# Nanobody meets barrier-to-autointegration factor: an interface, one replacement at a time

## The starting pose

The target is barrier-to-autointegration factor from the tubeworm *Ridgeia piscesae*, a member of a family of small DNA-binding proteins. The binder is a nanobody, a single antibody domain that usually grips its target through three loops, CDR1, CDR2 and CDR3. Residues are numbered straight along each chain, not by an antibody scheme.

Target sequence: MTSPPKEKAPVETNETSPSVIKFMEFVKEPMDGKPVDTLPGINRVLGSRLRRQGYGRATSLLGKFMVMDKDRYSFVRWLAEQTGASSQQALECFKCLDAWSSAFM

Starting nanobody: QVQLQESGGGLVQAGGSLRVSCAASGRTRGIFVVAWFRQAPGKEREFLAAMLWGIGVTYGDSVRGRFTISRDYAKNSVDLQLDGLRPEDTAVYYCAARRAPSLSRSEESFDYWGQGTQVTVSS

Structure prediction before any mutation:
């Protein structure tokens, strides 16, 4: 299922939160060979689980995101199933990949 | 490169509402921030709100709770809903855009500007 942007108001962000900072650091530049745990929502534990499954670099998750046609539901569900990520963690990762791809692709 | 066009301004009575829209065209790929500013006569431009792609929104203190920024993805526009309008909200409302993924609210940090839309609130 494709999830086009909704018109309802987005949540106001906390500009100094670690999650926002991590997001800004990730999206400011090309992805290159960044480890998967540089993505927002992907901590050391989830990153370790992803590496064991062959998803050691952020580009590997970008590939999965693209194969799923950037579908939020599909990506979030997949990440939770693969790693046990919470809904919030998986959504943060999705949002970062979506923003990065819009800026660089 | 990027053209920004505001619309939806006009005359409204105090307590009323307006919706202003910012349409972007041209090379919009890579625009990370779209913001609304306003400028009243004799005053400096004031930051109102910004949409930061993938993160969320931020609001200036003077308008938090009264103004709501939103995106119409199909129209590639960023709208600002102006509620509870007061005569001191009378100003030209400007759309601005930036490619850099920064949280700066400074007008100097924005690369592209629209020509503005007048909002006049009568008492």

Nothing here was measured: the structures and the verdicts on binding are all computed, and whether any of these designs binds in reality is unknown.

In the starting model, the nanobody sat across two target helices and the loop before them. CDR2 did much of the work. Its I55 packed on the target's T13, V20, F23 and M24, W53 lay on A99, and V57 packed on P10 while pairing backbone to backbone with T13. In CDR1, F32 packed on F23, M24 and V27, and R29 reached the target's tail at M105. CDR3 added P101 on V27 and K28, L103 on E15 and M24, and a salt bridge from R105 to E15. Beside the loops, the binder's R64 formed another salt bridge, with E12.

Each trial below changed the baseline, meaning the best design so far. A variant replaced the baseline only if it was predicted to do better.

## CDR2 and its neighbors over the first helix

Trial 1 made two replacements in CDR2, I55->Y and G56->P. I55 was the nonpolar contact with T13, V20, F23 and M24; G56 only grazed P10 and V11. The pair scored below the baseline, which stood. The model gave no dependable placement for either new side chain. Proline is rigid and may not have suited this loop, but this trial alone cannot separate the two changes.

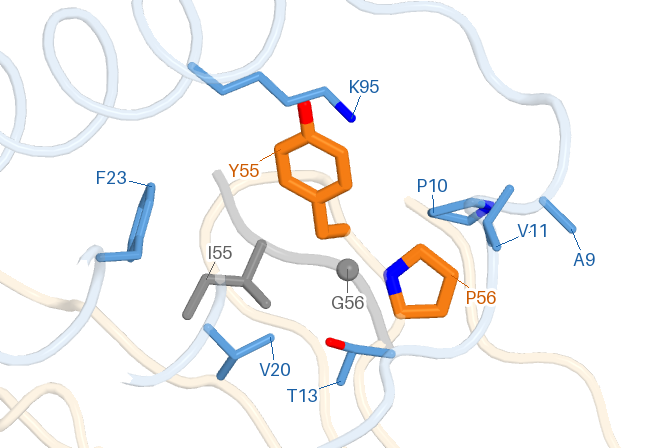
Close-up of I55->Y and G56->P, with old side chains gray, new ones orange and target residues including V20, F23 and K95 blue; the variant is laid onto the earlier design's pose. In every panel, a dashed line is a polar contact in that particular model; the text follows the consensus of the predictions, so the two can differ.

Trial 2 turned to CDR1 with R29->F. The arginine's side chain hydrogen-bonded to the backbone of the target's M105 and packed against that residue. Computed binding stayed about level, so the baseline was kept. F29 found no steady partner on the target, and the whole pose shifted: W53 now packed on F23 and the backbone of G54 hydrogen-bonded to K95, while F32 lost F23 and I55 lost T13 and M24. The gains elsewhere may have roughly offset the losses.

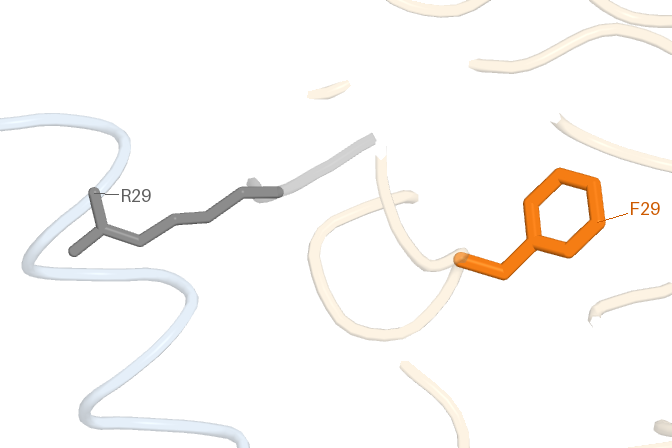
Close-up of R29->F, with the old binder laid onto the new pose and no target residue near enough to be drawn.

Trial 3 paired M51->F in CDR2 with S102->Y in CDR3. Both old residues sat at the margins, M51 brushing the target's P10 and S102 brushing M24. The double variant was a poorer predicted binder and was dropped. Neither aromatic side chain settled into a trustworthy position. Both replacements added bulk, which may have been hard to fit, but the trial does not show which one did the harm.

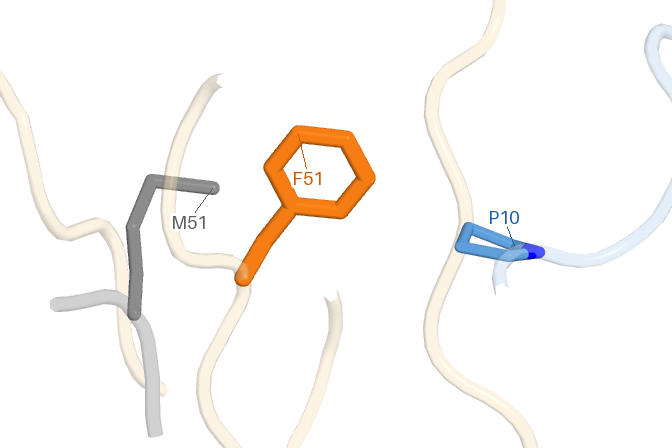
Close-up of M51->F beside the target's P10.

Trial 4 was a small change, V57->I, at the CDR2 residue that packed on P10 and shared backbone hydrogen bonds with T13. The modelled interface deteriorated, and valine stayed in the baseline. No reliable pose emerged for I57. Since isoleucine is just slightly larger and equally nonpolar, a tight fit at this spot is a plausible reading.

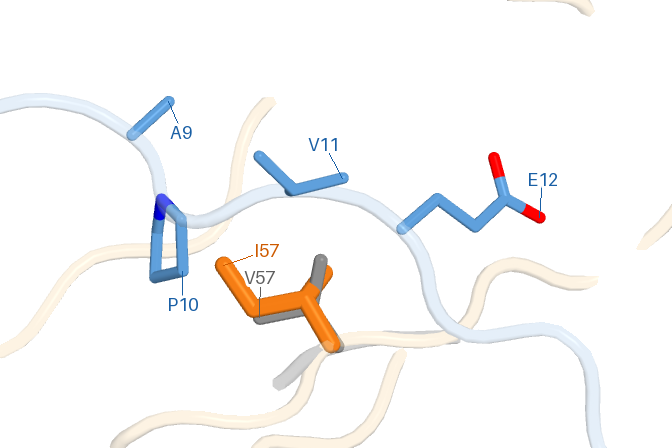
Close-up of V57->I near the target's P10, V11 and E12, with the variant laid onto the earlier design's pose.

## CDR1 position 30 and CDR2 position 55

Trial 5 tested G30->N in CDR1, where glycine lightly touched the target's S102 and A103. The variant was predicted to bind about as well as the baseline, which remained in place. N30 still made only a light contact, now with S102 alone. With so little at stake in either version, a level result is unsurprising.

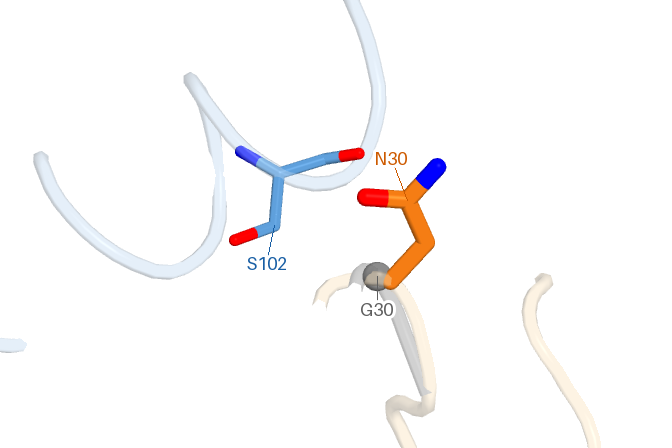
Close-up of G30->N near the target's S102, with the old binder laid onto the new pose.

Trial 6 put a larger, nonpolar residue at the same place, G30->L, starting again from glycine's faint contact with S102 and A103. This replacement was predicted to destabilize the complex, and it was not carried forward. The model could not place L30 with any assurance. A bulky nonpolar side chain may simply have gained little at so marginal a contact.

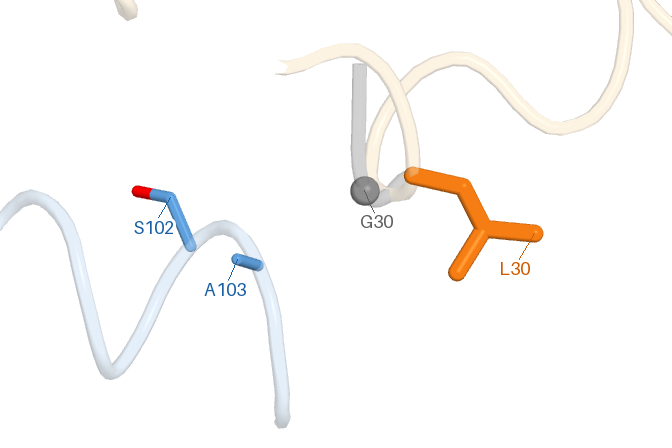
Close-up of G30->L near the target's S102 and A103, with the variant laid onto the earlier design's pose.

Trial 7 returned to position 55 with I55->Y alone, leaving G56 in place. The isoleucine still packed on T13, V20, F23 and M24. Computed binding barely differed from the baseline, and isoleucine stayed. Y55 kept T13, V20 and F23, lost M24, and hydrogen-bonded to S19, both to its backbone and to its side chain. The new polar contacts perhaps only paid for what was given up. Because tyrosine alone was tolerated, the drop in trial 1 points toward P56, or toward the pairing.

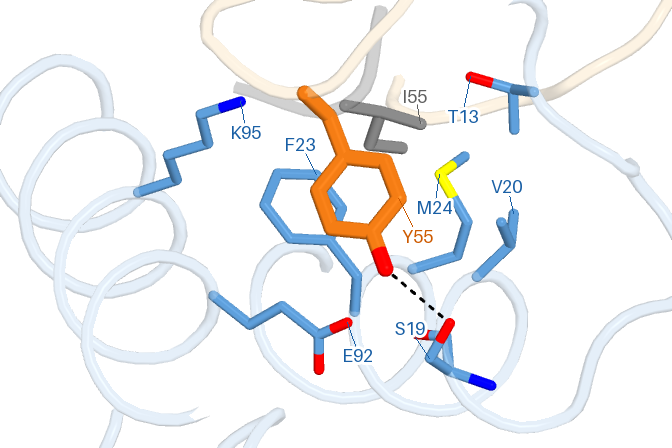
Close-up of I55->Y with the target's S19, V20, F23 and M24 among the residues drawn.

Trial 8 changed the same two neighbors again, this time as I55->F and G56->A. Isoleucine had its usual nonpolar contacts, and glycine its slight touch on P10 and V11. The variant scored far above the baseline and replaced it. F55 packed on the target's S19, V20, F23, P40, E92 and K95, while A56 lightly touched P10, V11, T13 and V20. Nearby, F32 moved off F23 and onto A99 and A103, L52 gained F23, and L103 lost M24. A larger, wholly nonpolar ring probably covered more of the surface around F23, though alanine may share the credit.

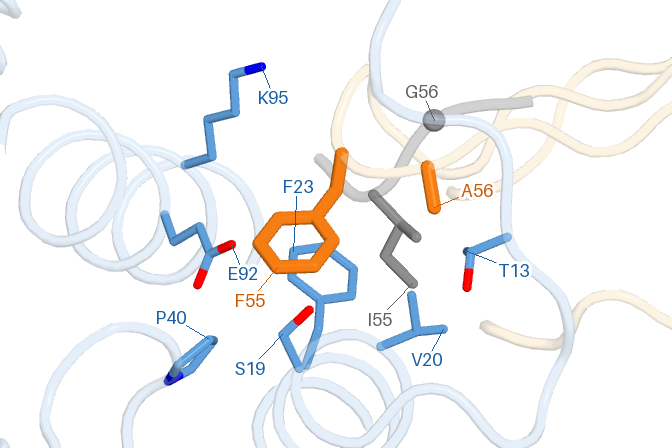
Close-up of I55->F and G56->A with the target's V20, F23, P40, E92 and K95 among the residues drawn.

## CDR1 over the second helix

Trial 9 worked from that new baseline, combining G30->Y in CDR1 with T58->A in CDR2. G30 grazed the target's S102 and A103; T58 grazed E12 and T13. The pair was a poorer predicted binder, so the baseline did not change. Y30 did gain packing on A103 and F104, but A58 held no steady contact, F32 lost A99 and W53 lost F23. The new aromatic contact may have come at its neighbors' expense, and the share owed to each replacement is unknown.

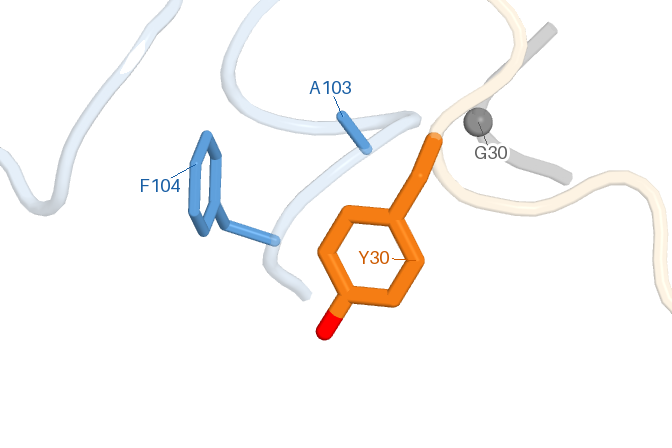
Close-up of G30->Y with the target's A103 and F104.

Trial 10 trimmed the CDR1 aromatic, F32->L. The phenylalanine packed on V27, A99 and A103. The prediction came out nearly even, and F32 remained. L32 kept V27 but lost both alanines. Leucine is still nonpolar, which may be enough to hold this spot despite the smaller footprint.

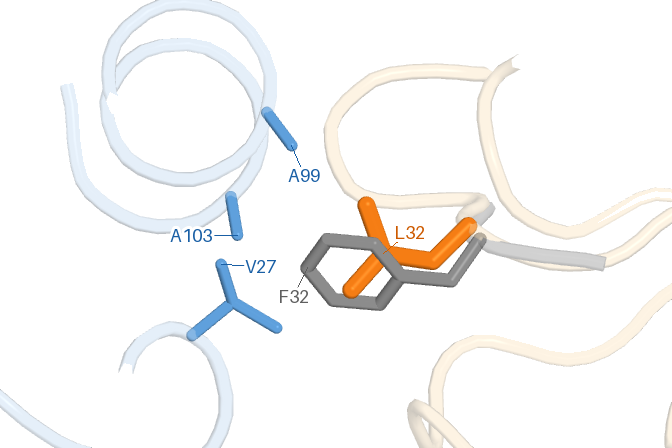
Close-up of F32->L with the target's V27, A99 and A103.

## CDR2 and CDR3 between the helices and the leading loop

Trial 11 replaced the CDR2 aromatic with a polar residue, F55->N. F55 packed on S19, V20, F23, P40, E92 and K95 of the target. Computed binding went down sharply, and the baseline held. No credible pose was found for N55. Asparagine is smaller and polar, a likely mismatch for the nonpolar surface of V20 and F23.

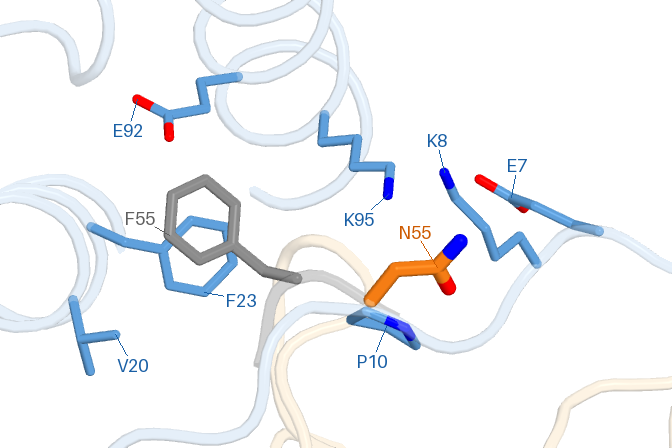
Close-up of F55->N with the target's V20, F23, E92 and K95 among the residues drawn, and the variant laid onto the earlier design's pose.

Trial 12 joined V57->M in CDR2 with L103->H in CDR3. V57 packed on P10 and E12 and kept its paired backbone bonds with T13; L103 packed on E15. The modelled interface deteriorated badly, and neither replacement was kept. Both new side chains lacked a confident placement. Methionine is longer than valine, so crowding at 57 would fit with trial 4, but the effect of histidine was never isolated.

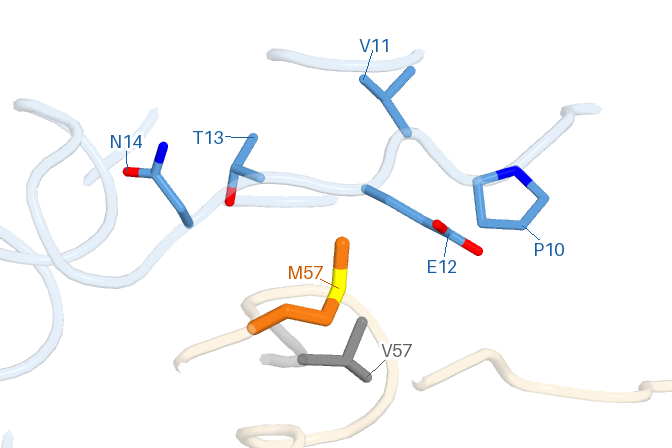
Close-up of V57->M with the target's P10, V11, E12, T13 and N14.

Trial 13 combined A56->S in CDR2 with L103->F in CDR3. Alanine lightly touched P10, V11, T13 and V20, while L103 packed on E15. The variant scored below the baseline and was set aside. S56 kept the same light touches, and F103 held E15 while adding V20 and M24; the only listed loss was P101's packing on K28. These contacts do not explain the decline.

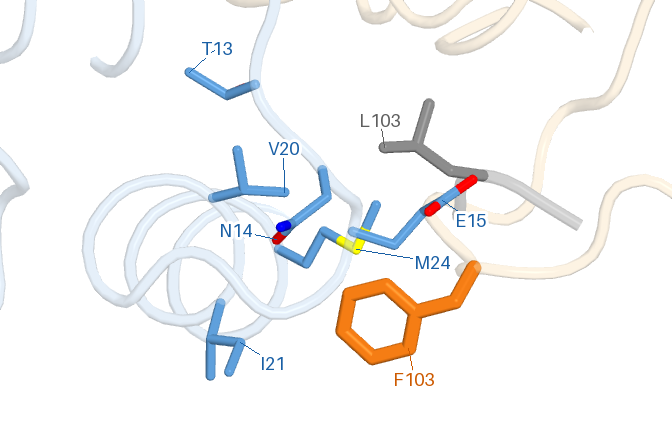
Close-up of L103->F with the target's E15, V20 and M24 among the residues drawn.

Trial 14 paired F32->L with F55->D, touching both aromatics at once. F32 packed on V27, A99 and A103, and F55 on the broad patch from S19 and F23 to K95. The pair was predicted to destabilize the complex strongly, so the baseline stayed. Neither side chain could be placed securely. Because F32->L alone was about neutral, suspicion falls on the aspartate, whose charge suits the nonpolar V20 and F23 poorly.

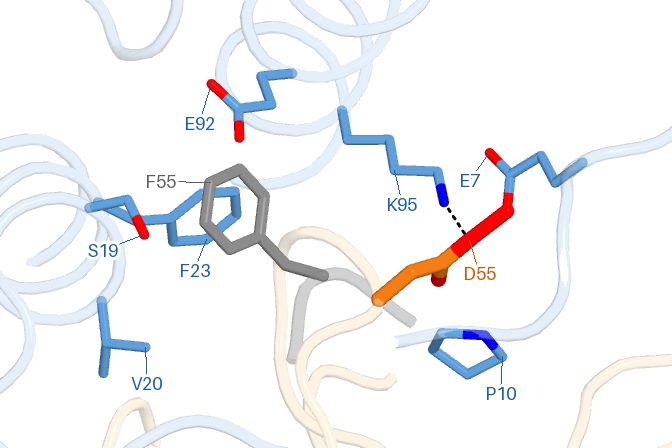
Close-up of F55->D with the target's S19, V20, F23, E92 and K95 among the residues drawn.

Trial 15 kept position 55 nonpolar with F55->L and added S102->N in CDR3. F55 had the same broad patch, and S102 just touched M24. The result was a much poorer predicted binder, and the baseline was unchanged. L55 retained only V20 and F23, N102 touched M24 as lightly as before, and L52 lost M24. Leucine's smaller side chain may cover too little here, though the part played by N102 stays open.

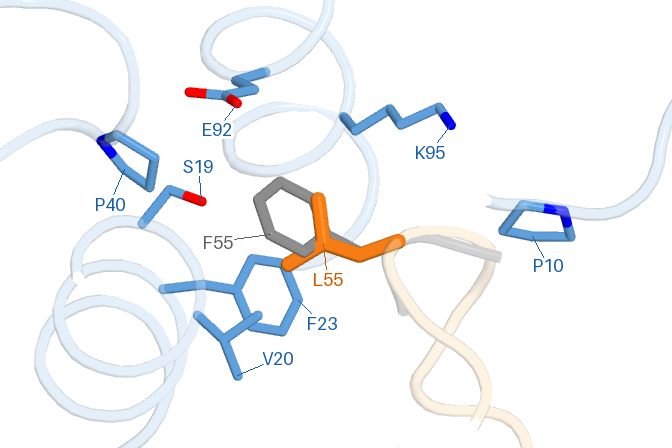
Close-up of F55->L with the target's S19, V20, F23, P40, E92 and K95 among the residues drawn.

## The CDR2 tip beside K95

Trial 16 introduced a charge next to the aromatic, G54->D. Glycine contributed a hydrogen bond from its backbone to the target's K95. The replacement was predicted to stabilize the complex, a plain gain, and it became the baseline. D54 kept the backbone bond, packed on K95 and formed a salt bridge with R72. It also sat near D98, a like charge, so the attraction to R72 and K95 presumably outweighed that repulsion.

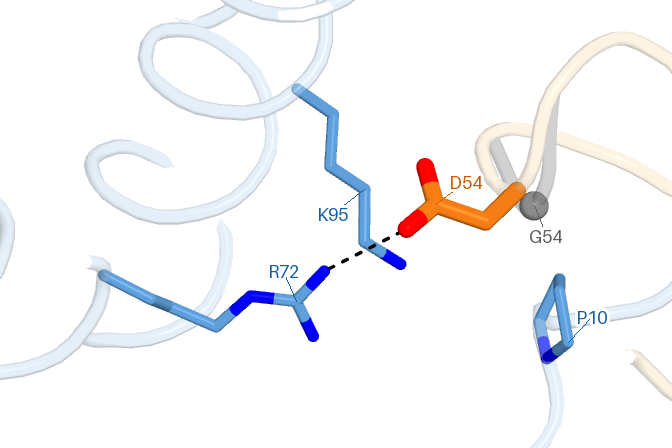
Close-up of G54->D with the target's P10, R72 and K95.

Trial 17 tried F55->L by itself, now beside D54. The phenylalanine still packed on S19, V20, F23, P40, E92 and K95. Computed binding went down, and F55 was retained. L55 held V20, F23, E92 and K95 but lost S19 and P40, and the backbone bond from the binder's S104 to E15 disappeared. The smaller, non-aromatic side chain again appears to cover less of this patch.

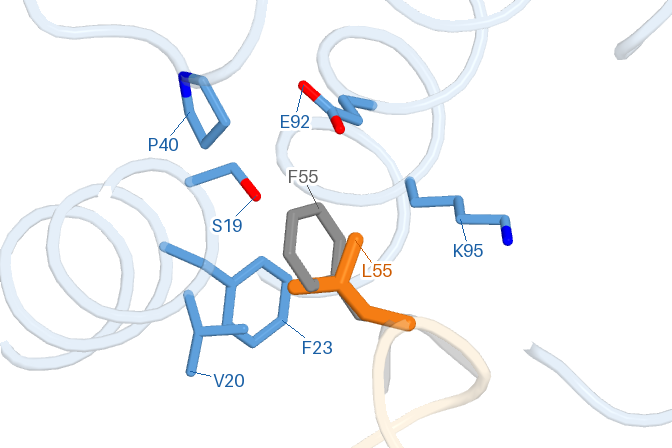
Close-up of F55->L with the target's S19, V20, F23, P40, E92 and K95.

## The best design

The overall best is the design from trial 16, which carries D54, F55 and A56 in CDR2. It scores far above the starting nanobody, and its modelled interface is confident.

Best nanobody: QVQLQESGGGLVQAGGSLRVSCAASGRTRGIFVVAWFRQAPGKEREFLAAMLWDFAVTYGDSVRGRFTISRDYAKNSVDLQLDGLRPEDTAVYYCAARRAPSLSRSEESFDYWGQGTQVTVSS

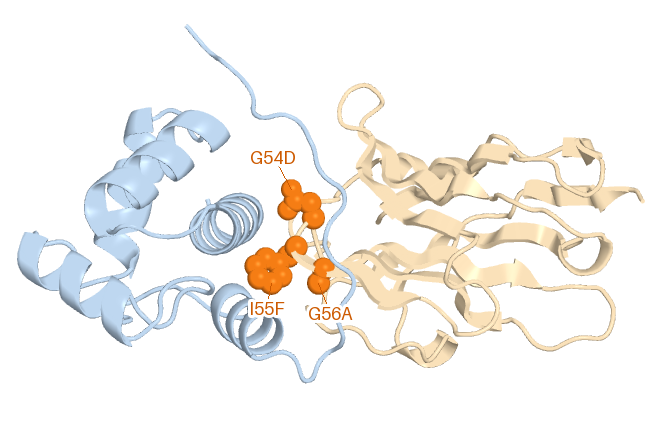
The whole final complex, with the target pale blue, the binder pale orange and the side chains that differ from the start shown as orange spheres.

## What this target wants from a binder

The predictions favor a binder whose CDR2 carries the center of the interface. Position 55 should be a large, nonpolar aromatic facing V20 and F23. Phenylalanine did best there, leucine fell short, and asparagine did far worse, as did aspartate in a pair. Tyrosine merely matched isoleucine, and was not tried beside A56.

Next to it, an acidic residue at 54 is favored, within reach of R72 and K95 but with D98 close by. Position 56 seems to want a small residue: alanine came in with F55, while proline and serine appeared only in losing pairs. At 57, valine against P10 is the safest choice, since isoleucine alone lowered the prediction.

In CDR1, a nonpolar residue at 32 should face V27, where phenylalanine and leucine were about equal. Position 30 tolerates glycine or asparagine, but leucine was unfavorable. R29 reaches A103 and M105 in the best model, yet phenylalanine matched it in the starting design, so it looks helpful rather than essential.

Around the edges, W53 on F23 and A99, R64 and Y59 on E12, and P101 on V27 and K28 are modelled contacts worth keeping, though none was tested directly. L103 packs on E15, but its replacements came only in pairs, so its own weight is unresolved. Above all, the predictions advise against putting polar or charged groups over V20 and F23, and against extra bulk at 57.